The target is 6-carboxy-5,6,7,8-tetrahydropterin synthase from Actinomycetes.

Target sequence: MFEITKRFTIEAAHFLPLVPDQHPCANMHGHSYVVEVSVAGELDEYGWVMDFAEIGSVFEPIRTLLDHRLLNDVAGLENPTSEIMSQWIFESMRPNVPRLAWVKVSETATSSSTYRPG

Starting nanobody, numbered sequentially along the chain: QVQLQESGGGLVQAGGSLRLSCAASGHKYAFFNMGWFRQAPGKEREFVGAIGLPLDGTSYADSVKDRFTISRDNAKNTVYLEMNNLKPEDTAVYYCAASDYILINPDEAEKYDYWGQGTQVTVSS

Backbone model:
């Protein structure tokens, strides 16, 4: 059993509408998000779990929608915490990546949220 | 070549039900958005409803809300339109559409990349 990971970056703005008004995150601000996508399984005839280029191809529409955008304008991301983003991205990719194991969204170098089904 | 093929159209009496299917072929990945549009004679094509990833969220035109249901089978790249309590006003050619991208406004026909040939639905009084 192997697990492979591909990393992407998204530059986006957001605000958190449900926190108290005085919380800094209530104001619109930006992040350089790091999105890590993990696929698990046995090796195929090429010695791969999955071609990394295929992972990139499935992610590209997501990157195009989110990059350089206000995340709050995207359906399903009206409250765009890293937890909700990780789940949203996971569910967007799952139909095309059946062995998708988890998605991790990092807002900073020291903080992240990971979504696993189950 | 990507092809969308509708089926399930026909003649039905008012109050009846029909289920349309639209199967996609020639595309490597499941579509992010699939939708249904319709066009009655002498009228412009209008939005009926759409379904989109990630959570298969649905959107419907007000005129069909609560009567029509969209679902999909991503493994077969197929979208369904279950139509209940049909009215003569629902008579139209129904078109399936699909997009390679996640659509913010799924009711905008010009945003869909692929279209089927259409299937006739006729509702008699």
């Amino acid at each position: 059993m192997f697990e492979i990971t591909k990393r992407f970056t998204i530059e986006a703005a957001h605000f958190l509408p449900l926190v108290p008004d005085q919380h800094p995150c209530a104001n619109m601000h930006g992040h350089s998000y790091v999105v890590e996508v993990s696929v698990a399984g046995e090796l195929d005839e090429y010695g791969w779990v999955m071609d990394f280029a295929e992972i990139g191809s499935v992610f590209e529409p997501i990157r195009t929608l989110l990059d350089h955008r206000l995340l709050n304008d995207v359906a399903g991301l009206e409250n765009p915490t890293s937890e909700i983003m990780s789940q949203w991205i996971f569910e967007s990719m799952r139909p095309n990546v059946p062995r998708l194991a988890w998605v991790k969204v990092s807002e900073t170098a020291t903080s992240s949220s990971t979504y696993r089904p189950g | 070549q990507v092809q969308l093929q509708e089926s399930g159209g026909g003649l039905v009496q008012a109050g009846g039900s029909l289920r349309l299917s639209c199967a996609a072929s020639g595309h490597k990945y499941a579509f992010f958005n699939m939708g249904w549009f319709r066009q009655a004679p002498g009228k412009e094509r209008e939005f009926v409803g759409a379904i989109g990833l990630p959570l298969d969220g649905t959107s419907y035109a007000d005129s069909v809300k609560d009567r029509f249901t969209i679902s999909r089978d991503n493994a077969k790249n197929t979208v369904y339109l279950e139509m209940n309590n049909l009215k003569p006003e629902d008579t139209a050619v129904y078109y399936c559409a699909a997009s390679d991208y996640i659509l913010i406004n799924p009711d905008e026909a010009e945003k869909y990349d692929y279209w089927g040939q259409g299937t006739q639905v006729t509702v008699s009084s």

All structures and binding outcomes here are computational predictions, not experimental measurements.

## Variant 1

P54K+I104L, in the nanobody's CDR2 and CDR3, reduces predicted binding. Neither the starting design nor the variant docks reliably, so no contacts explain the drop. The starting design remains the incumbent.

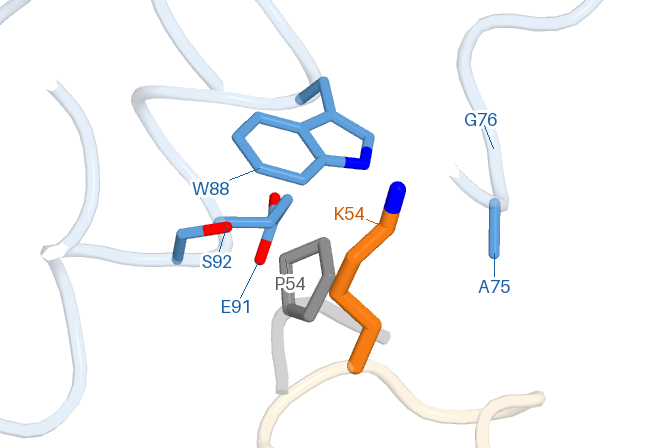
P54K near target W88, E91 and S92, with the old side chain gray, the new one orange and target residues blue. In every panel, a dashed line is a polar contact in that particular model; the text counts only contacts that most of the models share.

## Variant 2

With Y29E+L53Y+I104P, one edit in each CDR, predicted binding is reduced. The placement is again too uncertain to say why, and the edits are dropped.

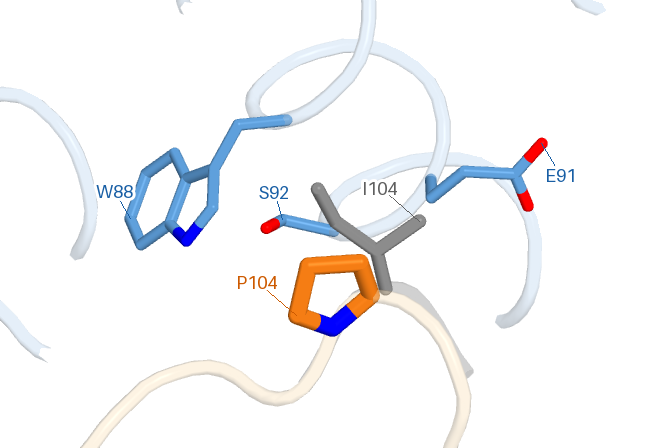
I104P near target W88, E91 and S92, with the old binder superposed on the new pose.

## Variant 3

K28S+Y101L lowers predicted binding. It removes a CDR1 charge and a CDR3 aromatic ring, but without a trustworthy pose neither loss can be interpreted. The incumbent stays.

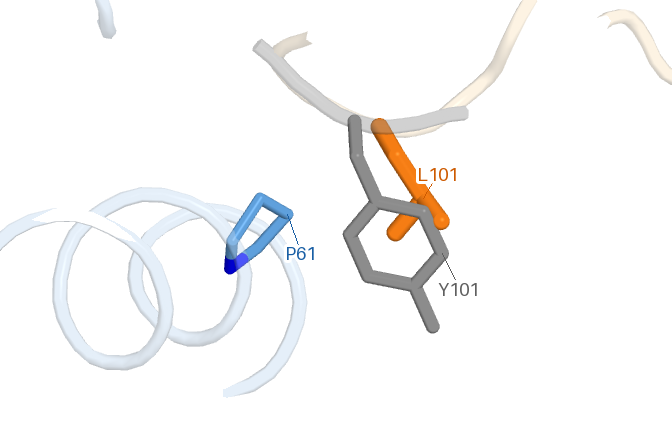
Y101L beside target P61.

## Variant 4

P54N+D100W greatly improves predicted binding and becomes the incumbent. A defined pose emerges, in which W100 in CDR3 lies against the target's helical V58 and P61, while N54 in CDR2 only grazes target E91. A broad indole plausibly suits that nonpolar patch better than a charged aspartate, although the two edits are not tested separately.

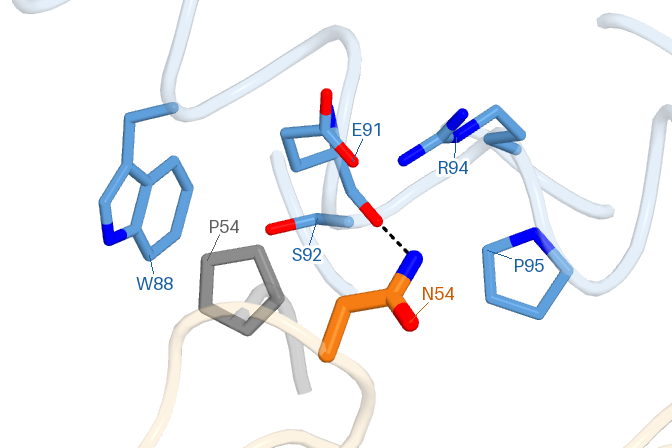
P54N among target W88, E91, S92, R94 and P95.

## Variant 5

I102L sharply reduces predicted binding and is discarded. The CDR3 isoleucine contacts target P61, I62 and L65, whereas leucine keeps only L65. Binder F32 picks up target I62, evidently without compensating. Since the two isomers are similarly hydrophobic, the likely cause is shape, with isoleucine's branch near the backbone fitting this helix face better.

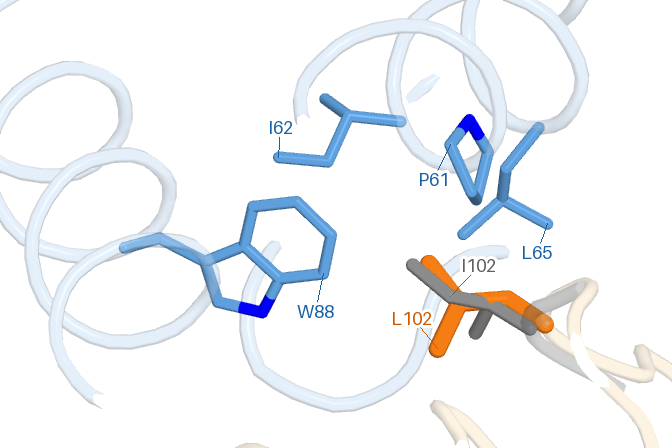
I102L against target P61, I62, L65 and W88.

## Variant 6

Predicted binding is improved by L53I+Y101E+I104L, and all three edits are carried forward. In CDR2, I53 adds target S92 to the P95 contact that leucine made. In CDR3, L104 extends from target L65 to R69 and V74, while E101 merely brushes P61 and T64, where tyrosine had packed. Binder D56 also reaches target G76, though Y29 loses its hydrogen bond to target E54 and W100 leaves target V58.

Wider aliphatic packing may outweigh these losses, but no edit can take sole credit. I104L was also part of variant 1, where predicted binding fell.

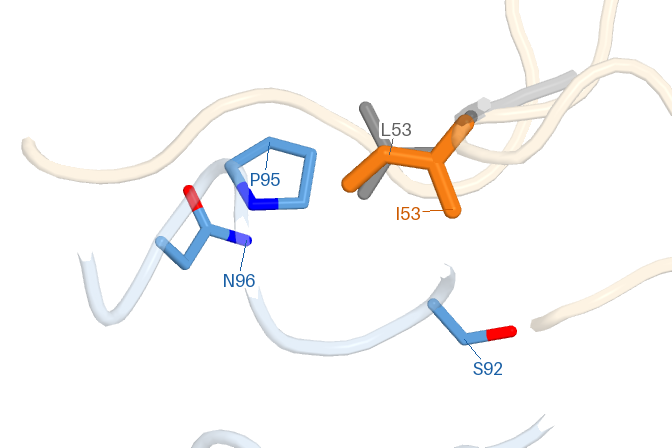
L53I beside target S92, P95 and N96.

## Variant 7

A30N leaves predicted binding essentially unchanged, so the incumbent stands. This CDR1 position already hydrogen-bonds to target N96 through its backbone. Asparagine adds bonds to N96 and the backbone of target P95, and binder L104 gains target D73. The new hydrogen bonds may only replace ones to water, yielding little net benefit.

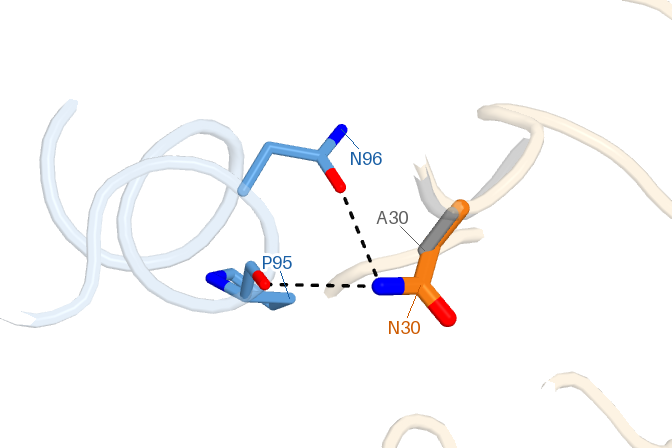
A30N next to target P95 and N96.

## Variant 8

Y29M causes a large reduction in predicted binding and is rejected. The CDR1 tyrosine rests against target V58 and N96, and with methionine the nanobody no longer docks reliably. A rigid ring with a polar tip probably suits this partly polar surface in a way that a flexible chain cannot.

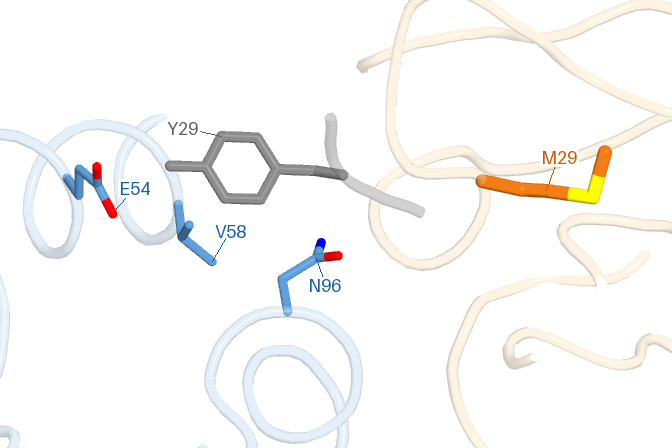
Y29M near target E54, V58 and N96, with the variant overlaid on the earlier design's pose.

## Variant 9

Under Y29L+D56N, predicted binding falls steeply, and the incumbent is kept. Previously Y29 met target V58 and N96, and D56 met the target loop at G76; now no pose is dependable. Given variant 8, losing the tyrosine could be enough, which leaves the effect of D56N unknown.

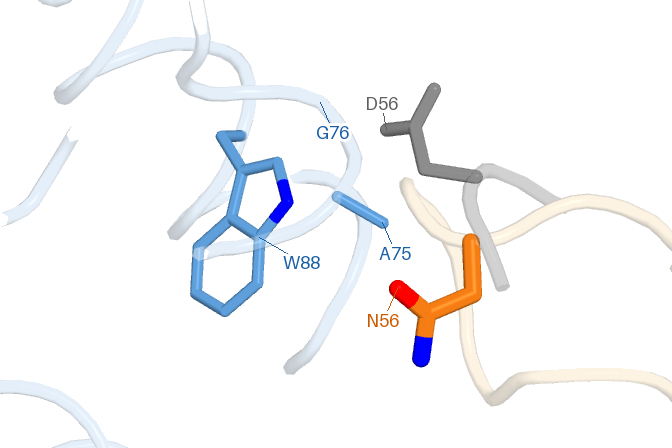
D56N near target A75, G76 and W88, with the variant overlaid on the earlier design's pose.

## Variant 10

Y29D+I53L+N54I also reduces predicted binding greatly and is set aside. Besides replacing Y29, it alters I53, which sits on target S92 and P95, and N54, which in the incumbent contacts target E91 and hydrogen-bonds to S92. Isoleucine's side chain cannot make that bond, but the variant has no reliable pose and the causes cannot be separated.

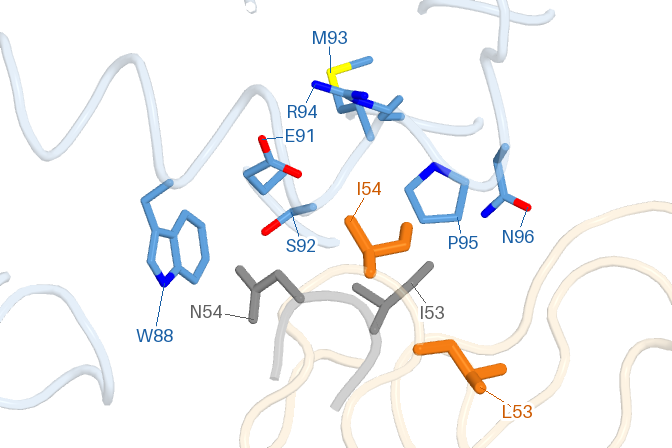
N54I and I53L near target E91, S92 and P95, with the variant overlaid on the earlier design's pose.

## Variant 11

For Y29F+L104N, predicted binding is much reduced, so neither edit is retained. Phenylalanine keeps the ring that met target V58 and N96 but lacks the hydroxyl, while asparagine puts a polar group where leucine touched target L65, R69 and V74. Docking becomes uncertain, and either edit could be responsible.

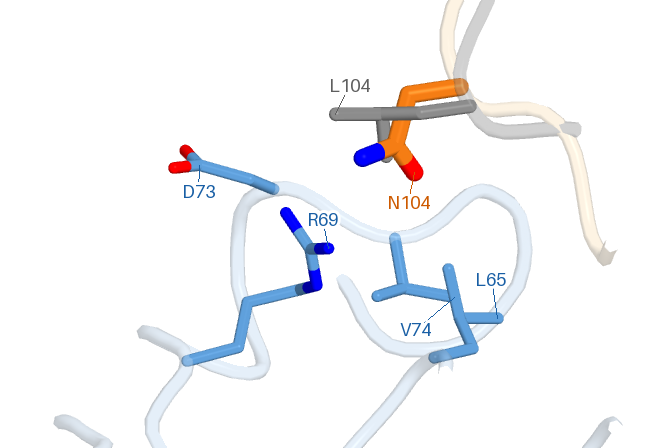
L104N near target L65, R69, D73 and V74, with the variant overlaid on the earlier design's pose.

## Variant 12

F32Y improves predicted binding and gives a new incumbent. The CDR1 ring still lies against target P61 and S92, and tyrosine adds a hydrogen bond to the backbone of target V58. Binder W100 also regains V58. The gain probably comes from supplying a polar partner to the helix backbone while preserving the ring's packing.

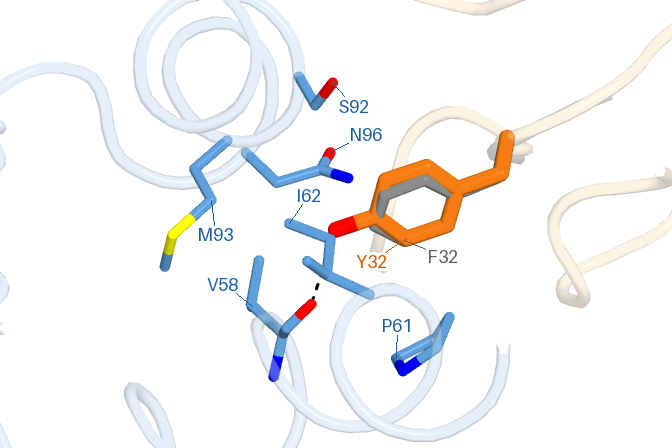
F32Y among target V58, P61, I62, S92, M93 and N96.

## Variant 13

A30N+F31P reduces predicted binding and is not adopted. N30 keeps just the backbone bond to target N96, and position 31 has no persistent target contact before or after. Yet binder Y32 loses target S92, and W100 loses target V58 and P61. Because A30N alone was neutral on the previous incumbent, proline is the likelier cause, perhaps by distorting CDR1 and shifting its neighbors.

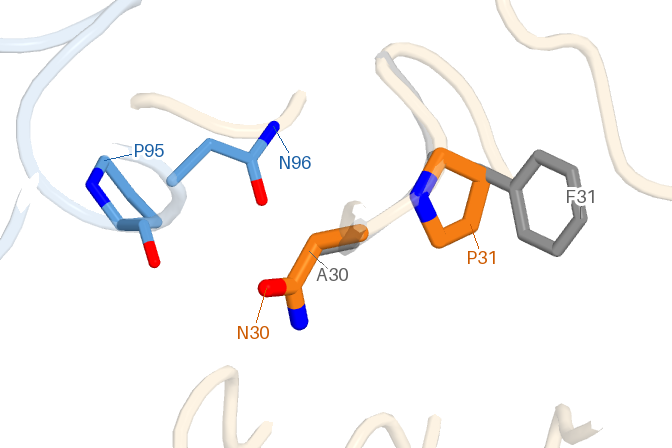
A30N and F31P near target P95 and N96.

## Variant 14

With A30N+D56S, predicted binding is about the same, and the incumbent holds. N30 again adds hydrogen bonds to target N96 and the P95 backbone, while S56 touches target A75 in place of aspartate's G76. This loop contact appears not to need a negative charge.

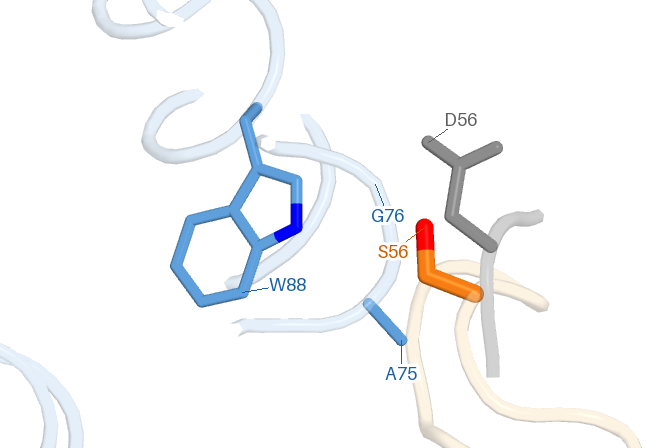
D56S beside target A75, G76 and W88.

## Variant 15

Y29F+N54S+I102L strongly reduces predicted binding and is dropped. The incumbent's Y29 meets target V58 and N96, N54 bonds to target S92, and I102 covers target P61, I62 and L65, but the variant cannot be placed reliably. I102L was very costly alone, so this result does not establish the effect of the other edits.

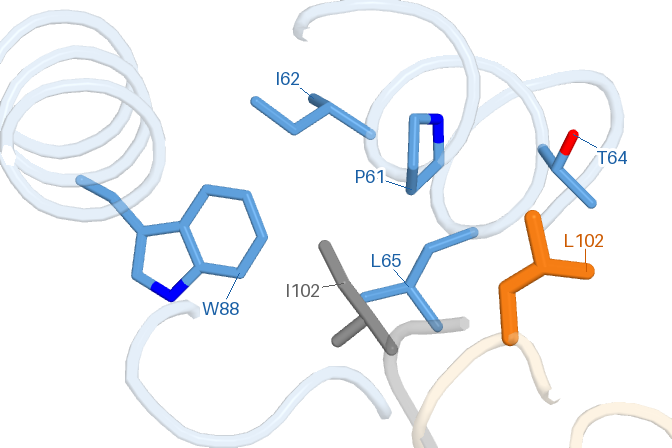
I102L near target P61, I62, T64, L65 and W88.

## The resulting design and the target's preferences

The best design is variant 12, which differs from the start by F32Y+L53I+P54N+D100W+Y101E+I104L. Its predicted binding is greatly improved, and its interface is modelled with confidence.

Final sequence: QVQLQESGGGLVQAGGSLRLSCAASGHKYAFYNMGWFRQAPGKEREFVGAIGINLDGTSYADSVKDRFTISRDNAKNTVYLEMNNLKPEDTAVYYCAASWEILLNPDEAEKYDYWGQGTQVTVSS

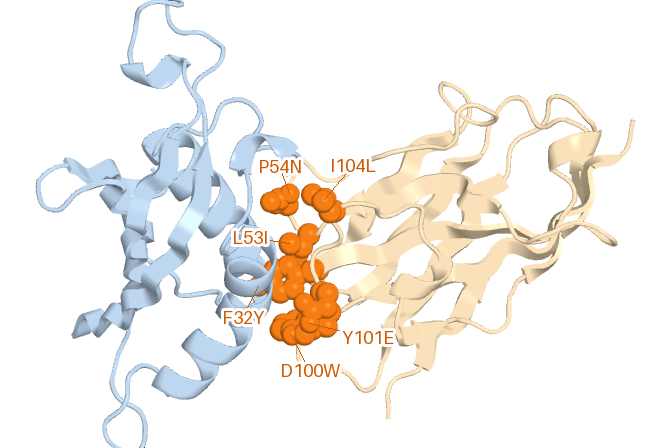
The whole final complex, with the target pale blue, the binder pale orange and side chains that differ from the start as orange spheres.

The predictions favor close packing on the target's helical V58, P61, I62 and L65, using aromatic side chains at binder Y29, Y32 and W100 and a branched aliphatic one at I102. Single edits support tyrosine at 29 and 32 and isoleucine at 102, whereas the evidence for W100 comes from a paired edit.

Around this core, the favored design places I53 on target S92 and P95, framework N74 on P95, and L104 on target D73 and V74. Polar contacts complete it: binder K28 forms a salt bridge with target E54, the A30 backbone bonds to target N96, and binder N54 bonds to target S92. Positions 30 and 56 appear to tolerate small polar alternatives without benefit.

The predictions argue against replacing Y29, exchanging I102 for leucine and, less certainly, putting proline at 31. Added hydrogen bonds are not automatically rewarded: the edit that helps on its own adds one while keeping an aromatic ring packed against the target.